The target is a DUF86 domain-containing protein from Actinomycetota.

Target sequence: MTRDDQQRLLDILECVNDLAQISKLTLNDFLSNKIAQRAAERLLEIIGEAANSLGEEFKARHGGVEWRQLIALRHLLAHHYHRVDPQQIWIVITAQIPELVYSLGSDVR

Starting nanobody, numbered sequentially along the chain: QLQLVESGGGLVQAGGSMRLSCAASRNVLLFSPGWHRQAPGKQRELVAKISSGGTDVADSVKGRFTISRDNTKNTVYLQMNSLKVEDTAVYYCAANGFLRPPTYWGQGTQVTVSS

Predicted structure:
Amino acid sequence: MTRDDQQRLLDILECVNDLAQISKLTLNDFLSNKIAQRAAERLLEIIGEAANSLGEEFKARHGGVEWRQLIALRHLLAHHYHRVDPQQIWIVITAQIPELVYSLGSDVR
Amino acid sequence: QLQLVESGGGLVQAGGSMRLSCAASRNVLLFSPGWHRQAPGKQRELVAKISSGGTDVADSVKGRFTISRDNTKNTVYLQMNSLKVEDTAVYYCAANGFLRPPTYWGQGTQVTVSS
């Protein structure tokens, strides 16, 4: 794993920790909290950008991750955020993001 | 959470066409919806998947099956042309998050291709 890959993983982990704080809300609280929604969107966008910068050898070692979909978050949230359902963001931050960290295993230490 | 409901399956003659629909209960823009199938005695296999980054279509159906989506209706379509008896299977709508396998599955719809 390159030094650049290590830094991108640290960027992802920082965003994941911030998203975990948001996921302590209830769904109803999240849906009525525009600031939390915008923060979640930005954090996911950053994760997508960091994933885009990861090396191909690293991505091949983690073939259980849908890298194209994760990377696409940046474009979707930068240019189409008004079309994204907040309940879908909630599913992503509460169910998908924790599984991503688990899938990355020991590389995230 | 996210529910996926398939429709459009049934009996069709070989060489015929059929269109499957998958209605999602919510916007699936952040997910990659698609179709899988399971023939009797076989493992479930990917048929086609569509995301913002493009489409993936299984080699066994390339040129015959086309996946598309209508985001205004939260619906994904599988157009199946030049159907073969080997295409007989239960077809499942599914949606991927960031991980394989898909996170959400429909209950399936039977497609039977008769000679």
């Amino acid at each position: 794993m390159t030094r650049d890959d290590q830094q991108r993983l640290l960027d992802i982990l920082e965003c994941v920790n911030d998203l975990a704080q948001i996921s302590k809300l209830t769904l109803n609280d999240f849906l009525s909290n525009k600031i939390a929604q915008r923060a979640a969107e930005r954090l996911l966008e950053i994760i997508g950008e960091a994933a885009n910068s990861l090396g191909e050898e690293f991505k091949a070692r983690h073939g259980g991750v849908e890298w194209r979909q994760l990377i696409a978050l940046r474009h979707l949230l930068a240019h189409h955020y008004h079309r994204v359902d907040p309940q879908q963001i909630w599913i992503v931050i509460t169910a998908q993001i924790p599984e991503l960290v688990y899938s990355l295993g020991s590389d995230v230490r | 959470q996210l529910q996926l409901v398939e429709s459009g399956g049934g009996l069709v003659q070989a060489g015929g066409s059929m269109r499957l629909s998958c209605a999602a209960s919510r916007n699936v823009l952040l997910f990659s919806p698609g179709w899988h199938r399971q023939a009797p005695g076989k493992q479930r296999e990917l048929v086609a998947k569509i995301s913002s980054g493009g489409t993936d279509v299984a080699d066994s159906v390339k040129g015959r099956f086309t996946i598309s989506r209508d985001n205004t209706k939260n619906t994904v379509y599988l157009q199946m042309n030049s159907l073969k008896v080997e295409d007989t299977a239960v077809y499942y709508c599914a949606a991927n998050g960031f991980l394989r396998p898909p996170t959400y599955w429909g209950q399936g719809t039977q497609v039977t291709v008769s000679s």

Every structure and outcome here is computed rather than measured, so treat each as a plausible but untested prediction.

Our first candidate carries F31Y, G53D and F98K, and it is predicted to bind far worse than the start. Originally, binder F98 in CDR3 lies against a largely hydrophobic target patch that includes L70, L73, V92 and I97. A charged lysine probably suits that patch poorly, but the candidate cannot be placed reliably, and the other substitutions may share the blame. The start remains the template, our best design so far.

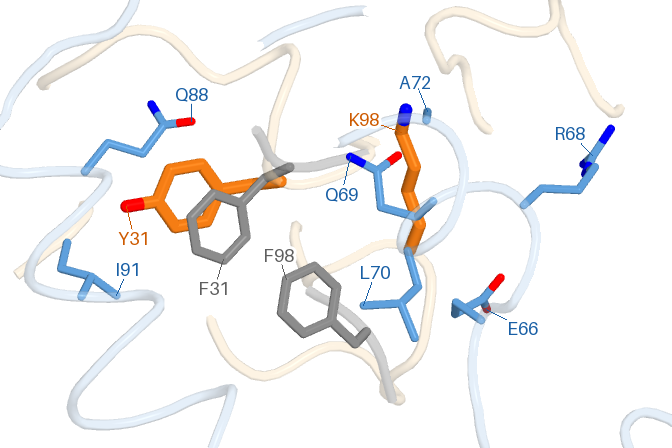
F98K and F31Y laid onto the template's pose, with old side chains gray, new ones orange, and target residues such as Q69, L70 and Q88 blue. Here and below, any dashes link polar atoms that lie close in one sampled model; only those that persist from model to model count as bonds in the text.

Now take F98L alone: predicted affinity is about the same. Leucine keeps the backbone hydrogen bond to target E66 and still meets L70, Q96 and I97, though it loses Q69, L73 and V92. A smaller hydrophobic side chain apparently suffices here. The template keeps F98.

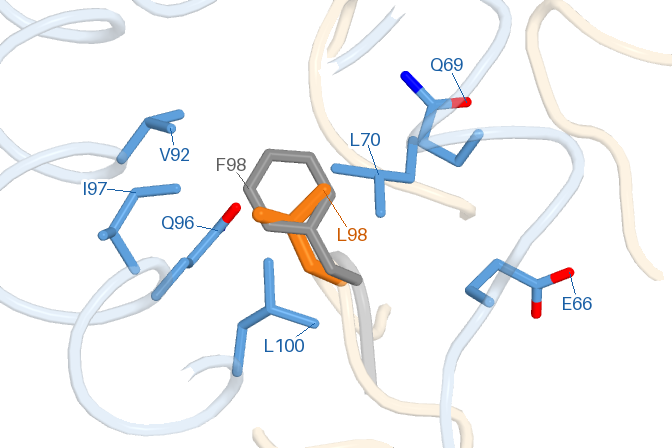
F98L among target residues E66, L70, V92, Q96 and I97.

With S51A, in CDR2, the modelled interaction is essentially unchanged. Serine only grazes target Q69, and alanine only grazes target R68, so the hydroxyl seems to contribute little. We stay with serine.

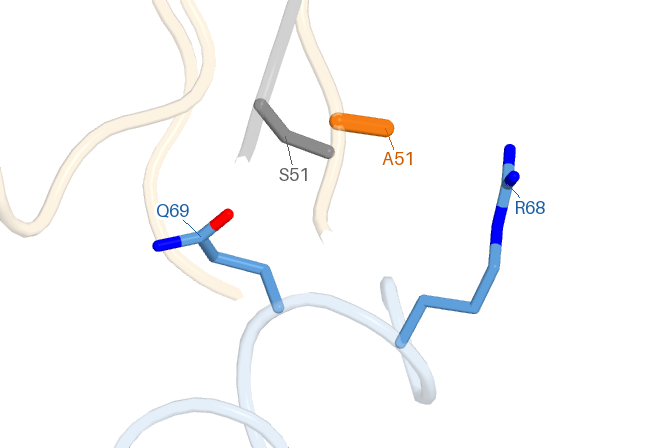
S51A beside target R68 and Q69.

Next door, S52F is predicted to bind better. Serine touches only target L76, whereas phenylalanine spreads across A72, H75 and L76 on that helix, and its backbone forms a hydrogen bond to target Q69. Either the ring or the backbone bond could account for the gain, which comes despite lost polar contacts at binder R26 and N27. S52F enters the template.

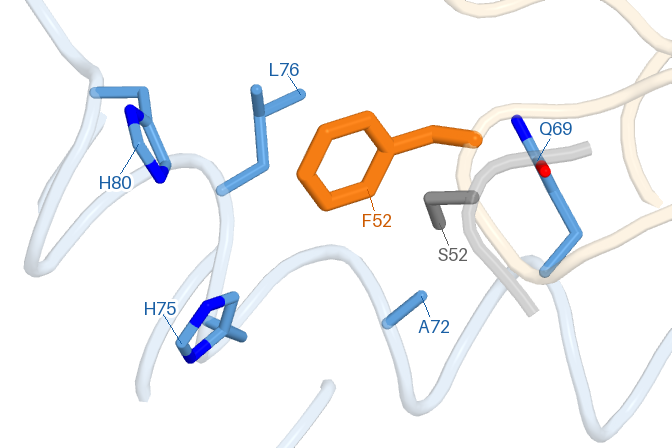
S52F with target Q69, A72, H75, L76 and H80.

Add G53E, and the modelled interaction gets weaker. Glycine's backbone hydrogen bond to target R68 disappears, and the glutamate rests against target A72, which binder F52 no longer touches. That looks like a poor exchange in this setting, and glycine stays.

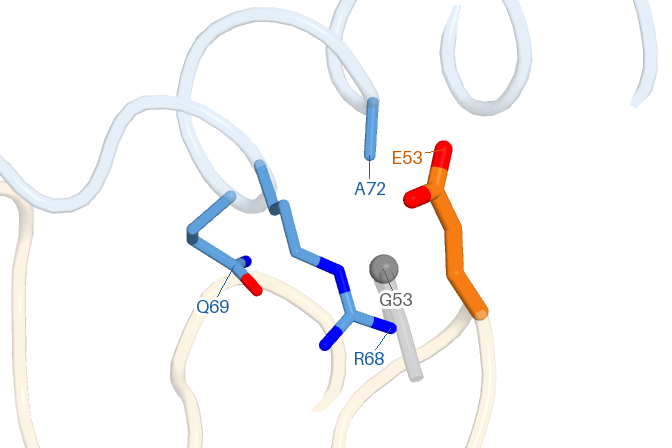
G53E near target R68, Q69 and A72.

The next candidate combines D56N, N96R and F98L, and predicted affinity is far lower. In the template, binder D56 forms a salt bridge with target R68, and binder N96 hydrogen-bonds to target E66. Removing the aspartate's charge and putting a bulky arginine at 96 could disrupt both. Since F98L was tolerated earlier, suspicion falls on those two, but we have no dependable pose to check. The template stands.

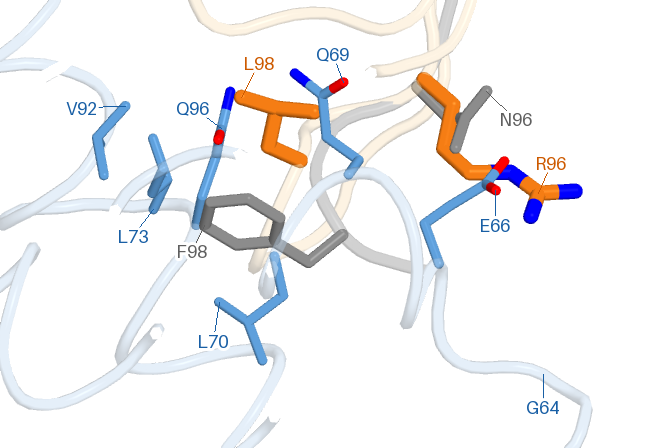
F98L and N96R superimposed on the template's pose, near target E66, Q69, L70 and Q96.

What about F52G? It is predicted to bind about as well as the template. The ring's contacts with target A72, H75 and L76 vanish, but the backbone bond to Q69 survives, and binder R26 regains its links to target D85 and Q87. So the backbone arrangement may matter more than the ring, or the gains elsewhere may compensate. We keep F52.

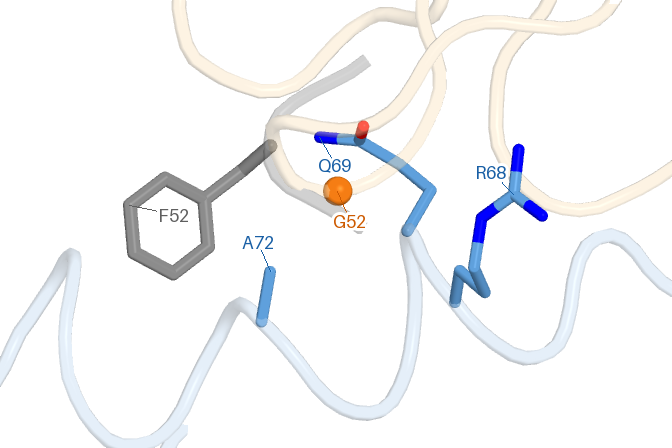
F52G, with the old binder laid onto the new pose, beside target R68, Q69 and A72.

Back in CDR3, L99I makes the modelled interaction much stronger. Both isomers touch the same target residues: V65, E99, L100 and S103. The one addition is a hydrogen bond from binder R100 to the backbone of target V65. Isoleucine branches closer to the main chain and may steady the loop, though the contacts hardly explain so large a gain. L99I is carried forward.

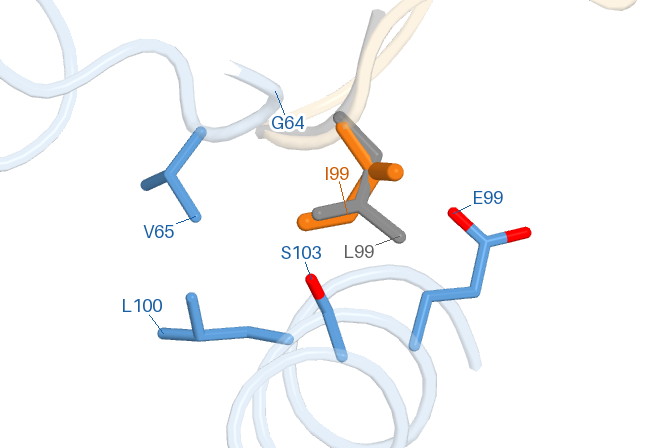
L99I among target G64, V65, E99, L100 and S103.

Together, L29I, G97A and F98R give a candidate predicted to bind much worse. In the template, binder L29 leans on target L76 and R83, binder G97 makes little contact, and binder F98 covers the hydrophobic patch. A charge at 98 is again a plausible culprit, but no trustworthy pose emerges and the three effects cannot be separated. None is kept.

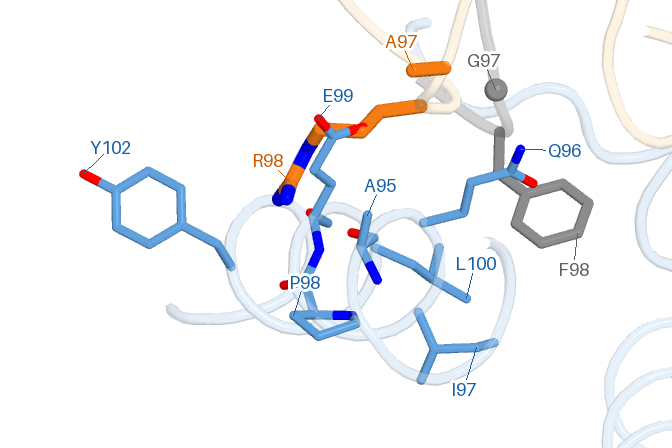
F98R and G97A placed on the template's pose, with target Q96, I97, E99 and L100.

With S51F, predicted affinity is lower. Serine now sits against target Q69, while the ring meets target R68 instead. Binder S32, G53 and R100 lose their hydrogen bonds to target Q69, R68 and V65, respectively. Given that alanine was tolerated, bulk at this position probably nudges the loops out of place. S51 stays.

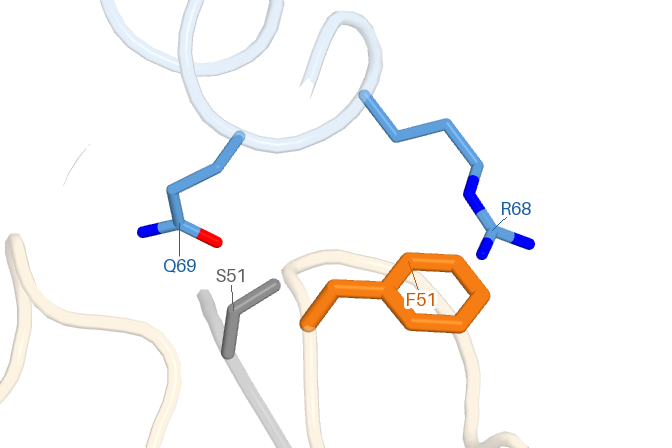
S51F next to target R68 and Q69.

Now consider F31A, G97L and F98L: the modelled interaction gets far weaker. Binder F31 and G97 only skim the target in the template, and leucine at 98 was acceptable alone. Reshaping CDR1 and CDR3 together may disturb how the loops sit, but without a reliable pose that remains a guess. The template is unchanged.

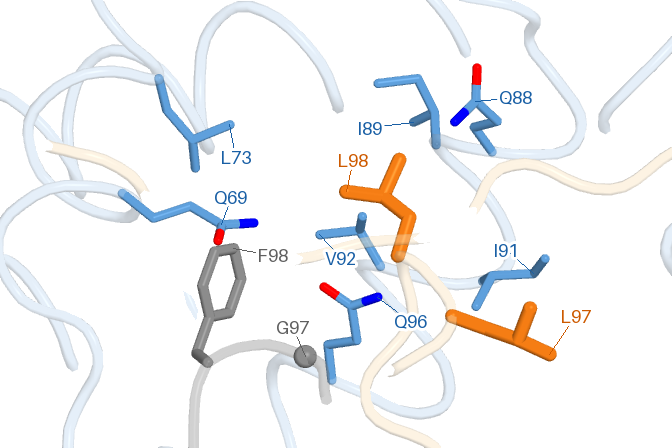
F98L and G97L overlaid on the template's pose, near target L73, Q88, V92 and Q96.

F31Y by itself is predicted to bind far worse. The substitution adds just a hydroxyl, and either ring merely brushes target Q69, I91 and Q96, so the contacts do not explain the drop. It does caution us against blaming lysine alone for our first candidate, which also carried F31Y. The template retains phenylalanine.

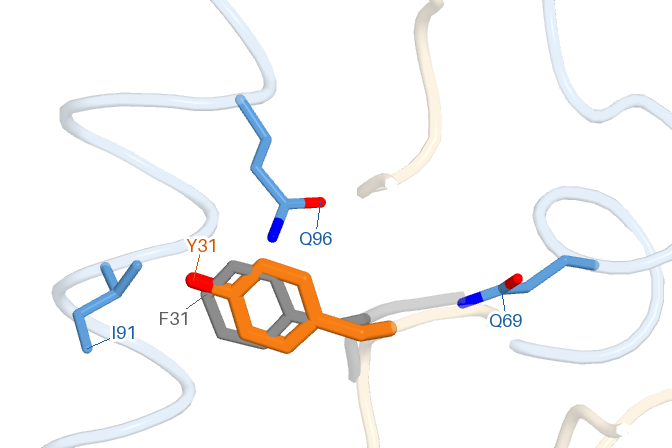
F31Y with target Q69, I91 and Q96.

The next candidate brings F31L, G53E and G97Y, and predicted affinity is higher. Where glycine offered almost nothing, binder Y97 lies along a target helix, against Q88, I91, V92 and Q96. Binder E53 trades glycine's bond to target R68 for contact with A72 and H75, while binder L31 stays peripheral. Binder N27 and L29 also gain hydrogen bonds to target R83 and Q69, respectively. The tyrosine is a tempting explanation, especially as G53E alone was unfavorable, but the gain belongs to the set. All three join the template.

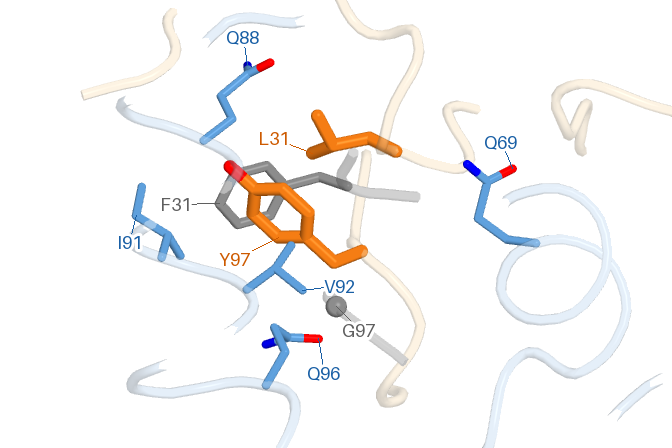
G97Y and F31L with target Q69, Q88, I91, V92 and Q96.

Introduce L30N, F52L and E53R, and the modelled interaction becomes much weaker. In the template, binder L30 nestles among target L76, V84, Q88 and I89, a mostly nonpolar setting that asparagine should suit badly. The other substitutions remove a ring and reverse a charge beside target A72 and H75. The binding mode is uncertain and any of them could contribute, so we keep none.

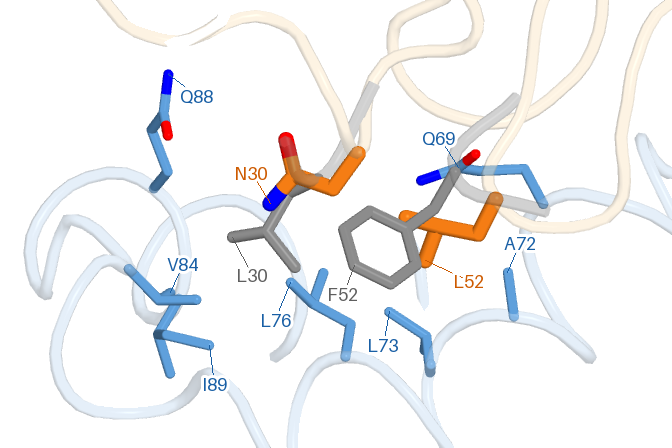
L30N and F52L set onto the template's pose, among target A72, L76, V84 and I89.

For L29I, F98R and I99E, predicted affinity is far lower. Binder F98 and I99 normally present adjacent hydrophobic side chains around target L100. Both now become charged, and the new glutamate may also be repelled by the target's own E99. With no credible pose, and L29I changing too, this is only an inference. The template holds.

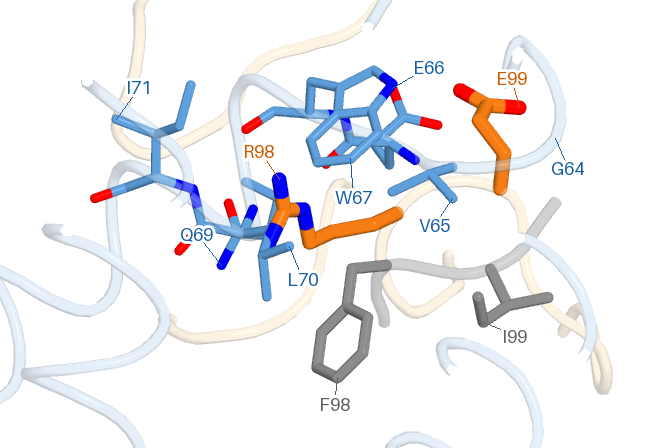
F98R and I99E mapped onto the template's pose, near target V65, E66, Q69 and L70.

Y97F is predicted to bind worse. Phenylalanine meets the same target residues as tyrosine: Q88, I91, V92 and Q96. Elsewhere, binder L29 loses its backbone bond to target Q69, and binder S51 loses touch with target R68 and Q69. The hydroxyl has no identified bonding partner, but it may suit the glutamine-lined surface or help set the pose. Tyrosine stays.

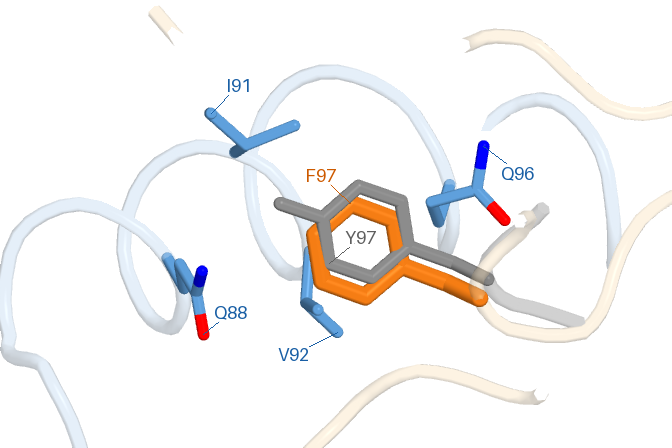
Y97F against target Q88, I91, V92 and Q96.

The best design overall therefore carries F31L, S52F, G53E, G97Y and L99I, and it is predicted to bind far better than the start.

Its sequence: QLQLVESGGGLVQAGGSMRLSCAASRNVLLLSPGWHRQAPGKQRELVAKISFEGTDVADSVKGRFTISRDNTKNTVYLQMNSLKVEDTAVYYCAANYFIRPPTYWGQGTQVTVSS

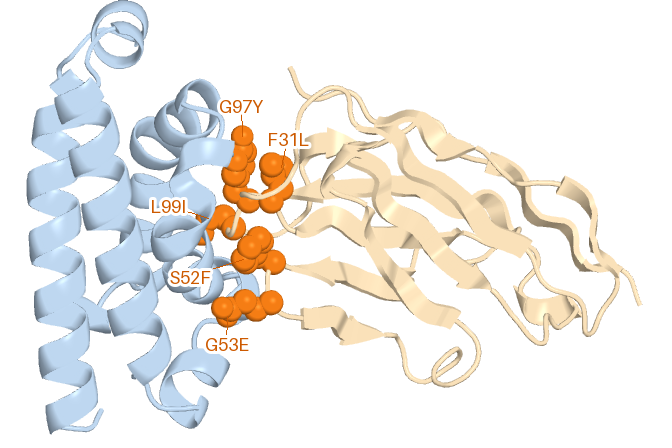
The whole final complex, with the target pale blue, the binder pale orange, and side chains that differ from the start as orange spheres.

So what does this target want? In CDR3, the predictions favor tyrosine over phenylalanine at 97, a hydrophobic residue at 98 facing target L70 and I97, and isoleucine over leucine at 99 beside target L100. In CDR1, the favored design keeps leucine at 30 against target L76, V84 and I89. Around these sit polar anchors, none tested alone: binder D56 pairs with target R68, and binder N96 and R100 engage target E66.

In CDR2, the predictions favor a small residue at 51 and a backbone bond from 52 to target Q69, which phenylalanine and glycine both supply. Glutamate at 53 is accepted alongside L31 and Y97, but disfavored alone. They argue against tyrosine at 31 and bulk at 51 and, less certainly because those substitutions came in groups, against charge at 98 or 99 and a polar side chain at 30.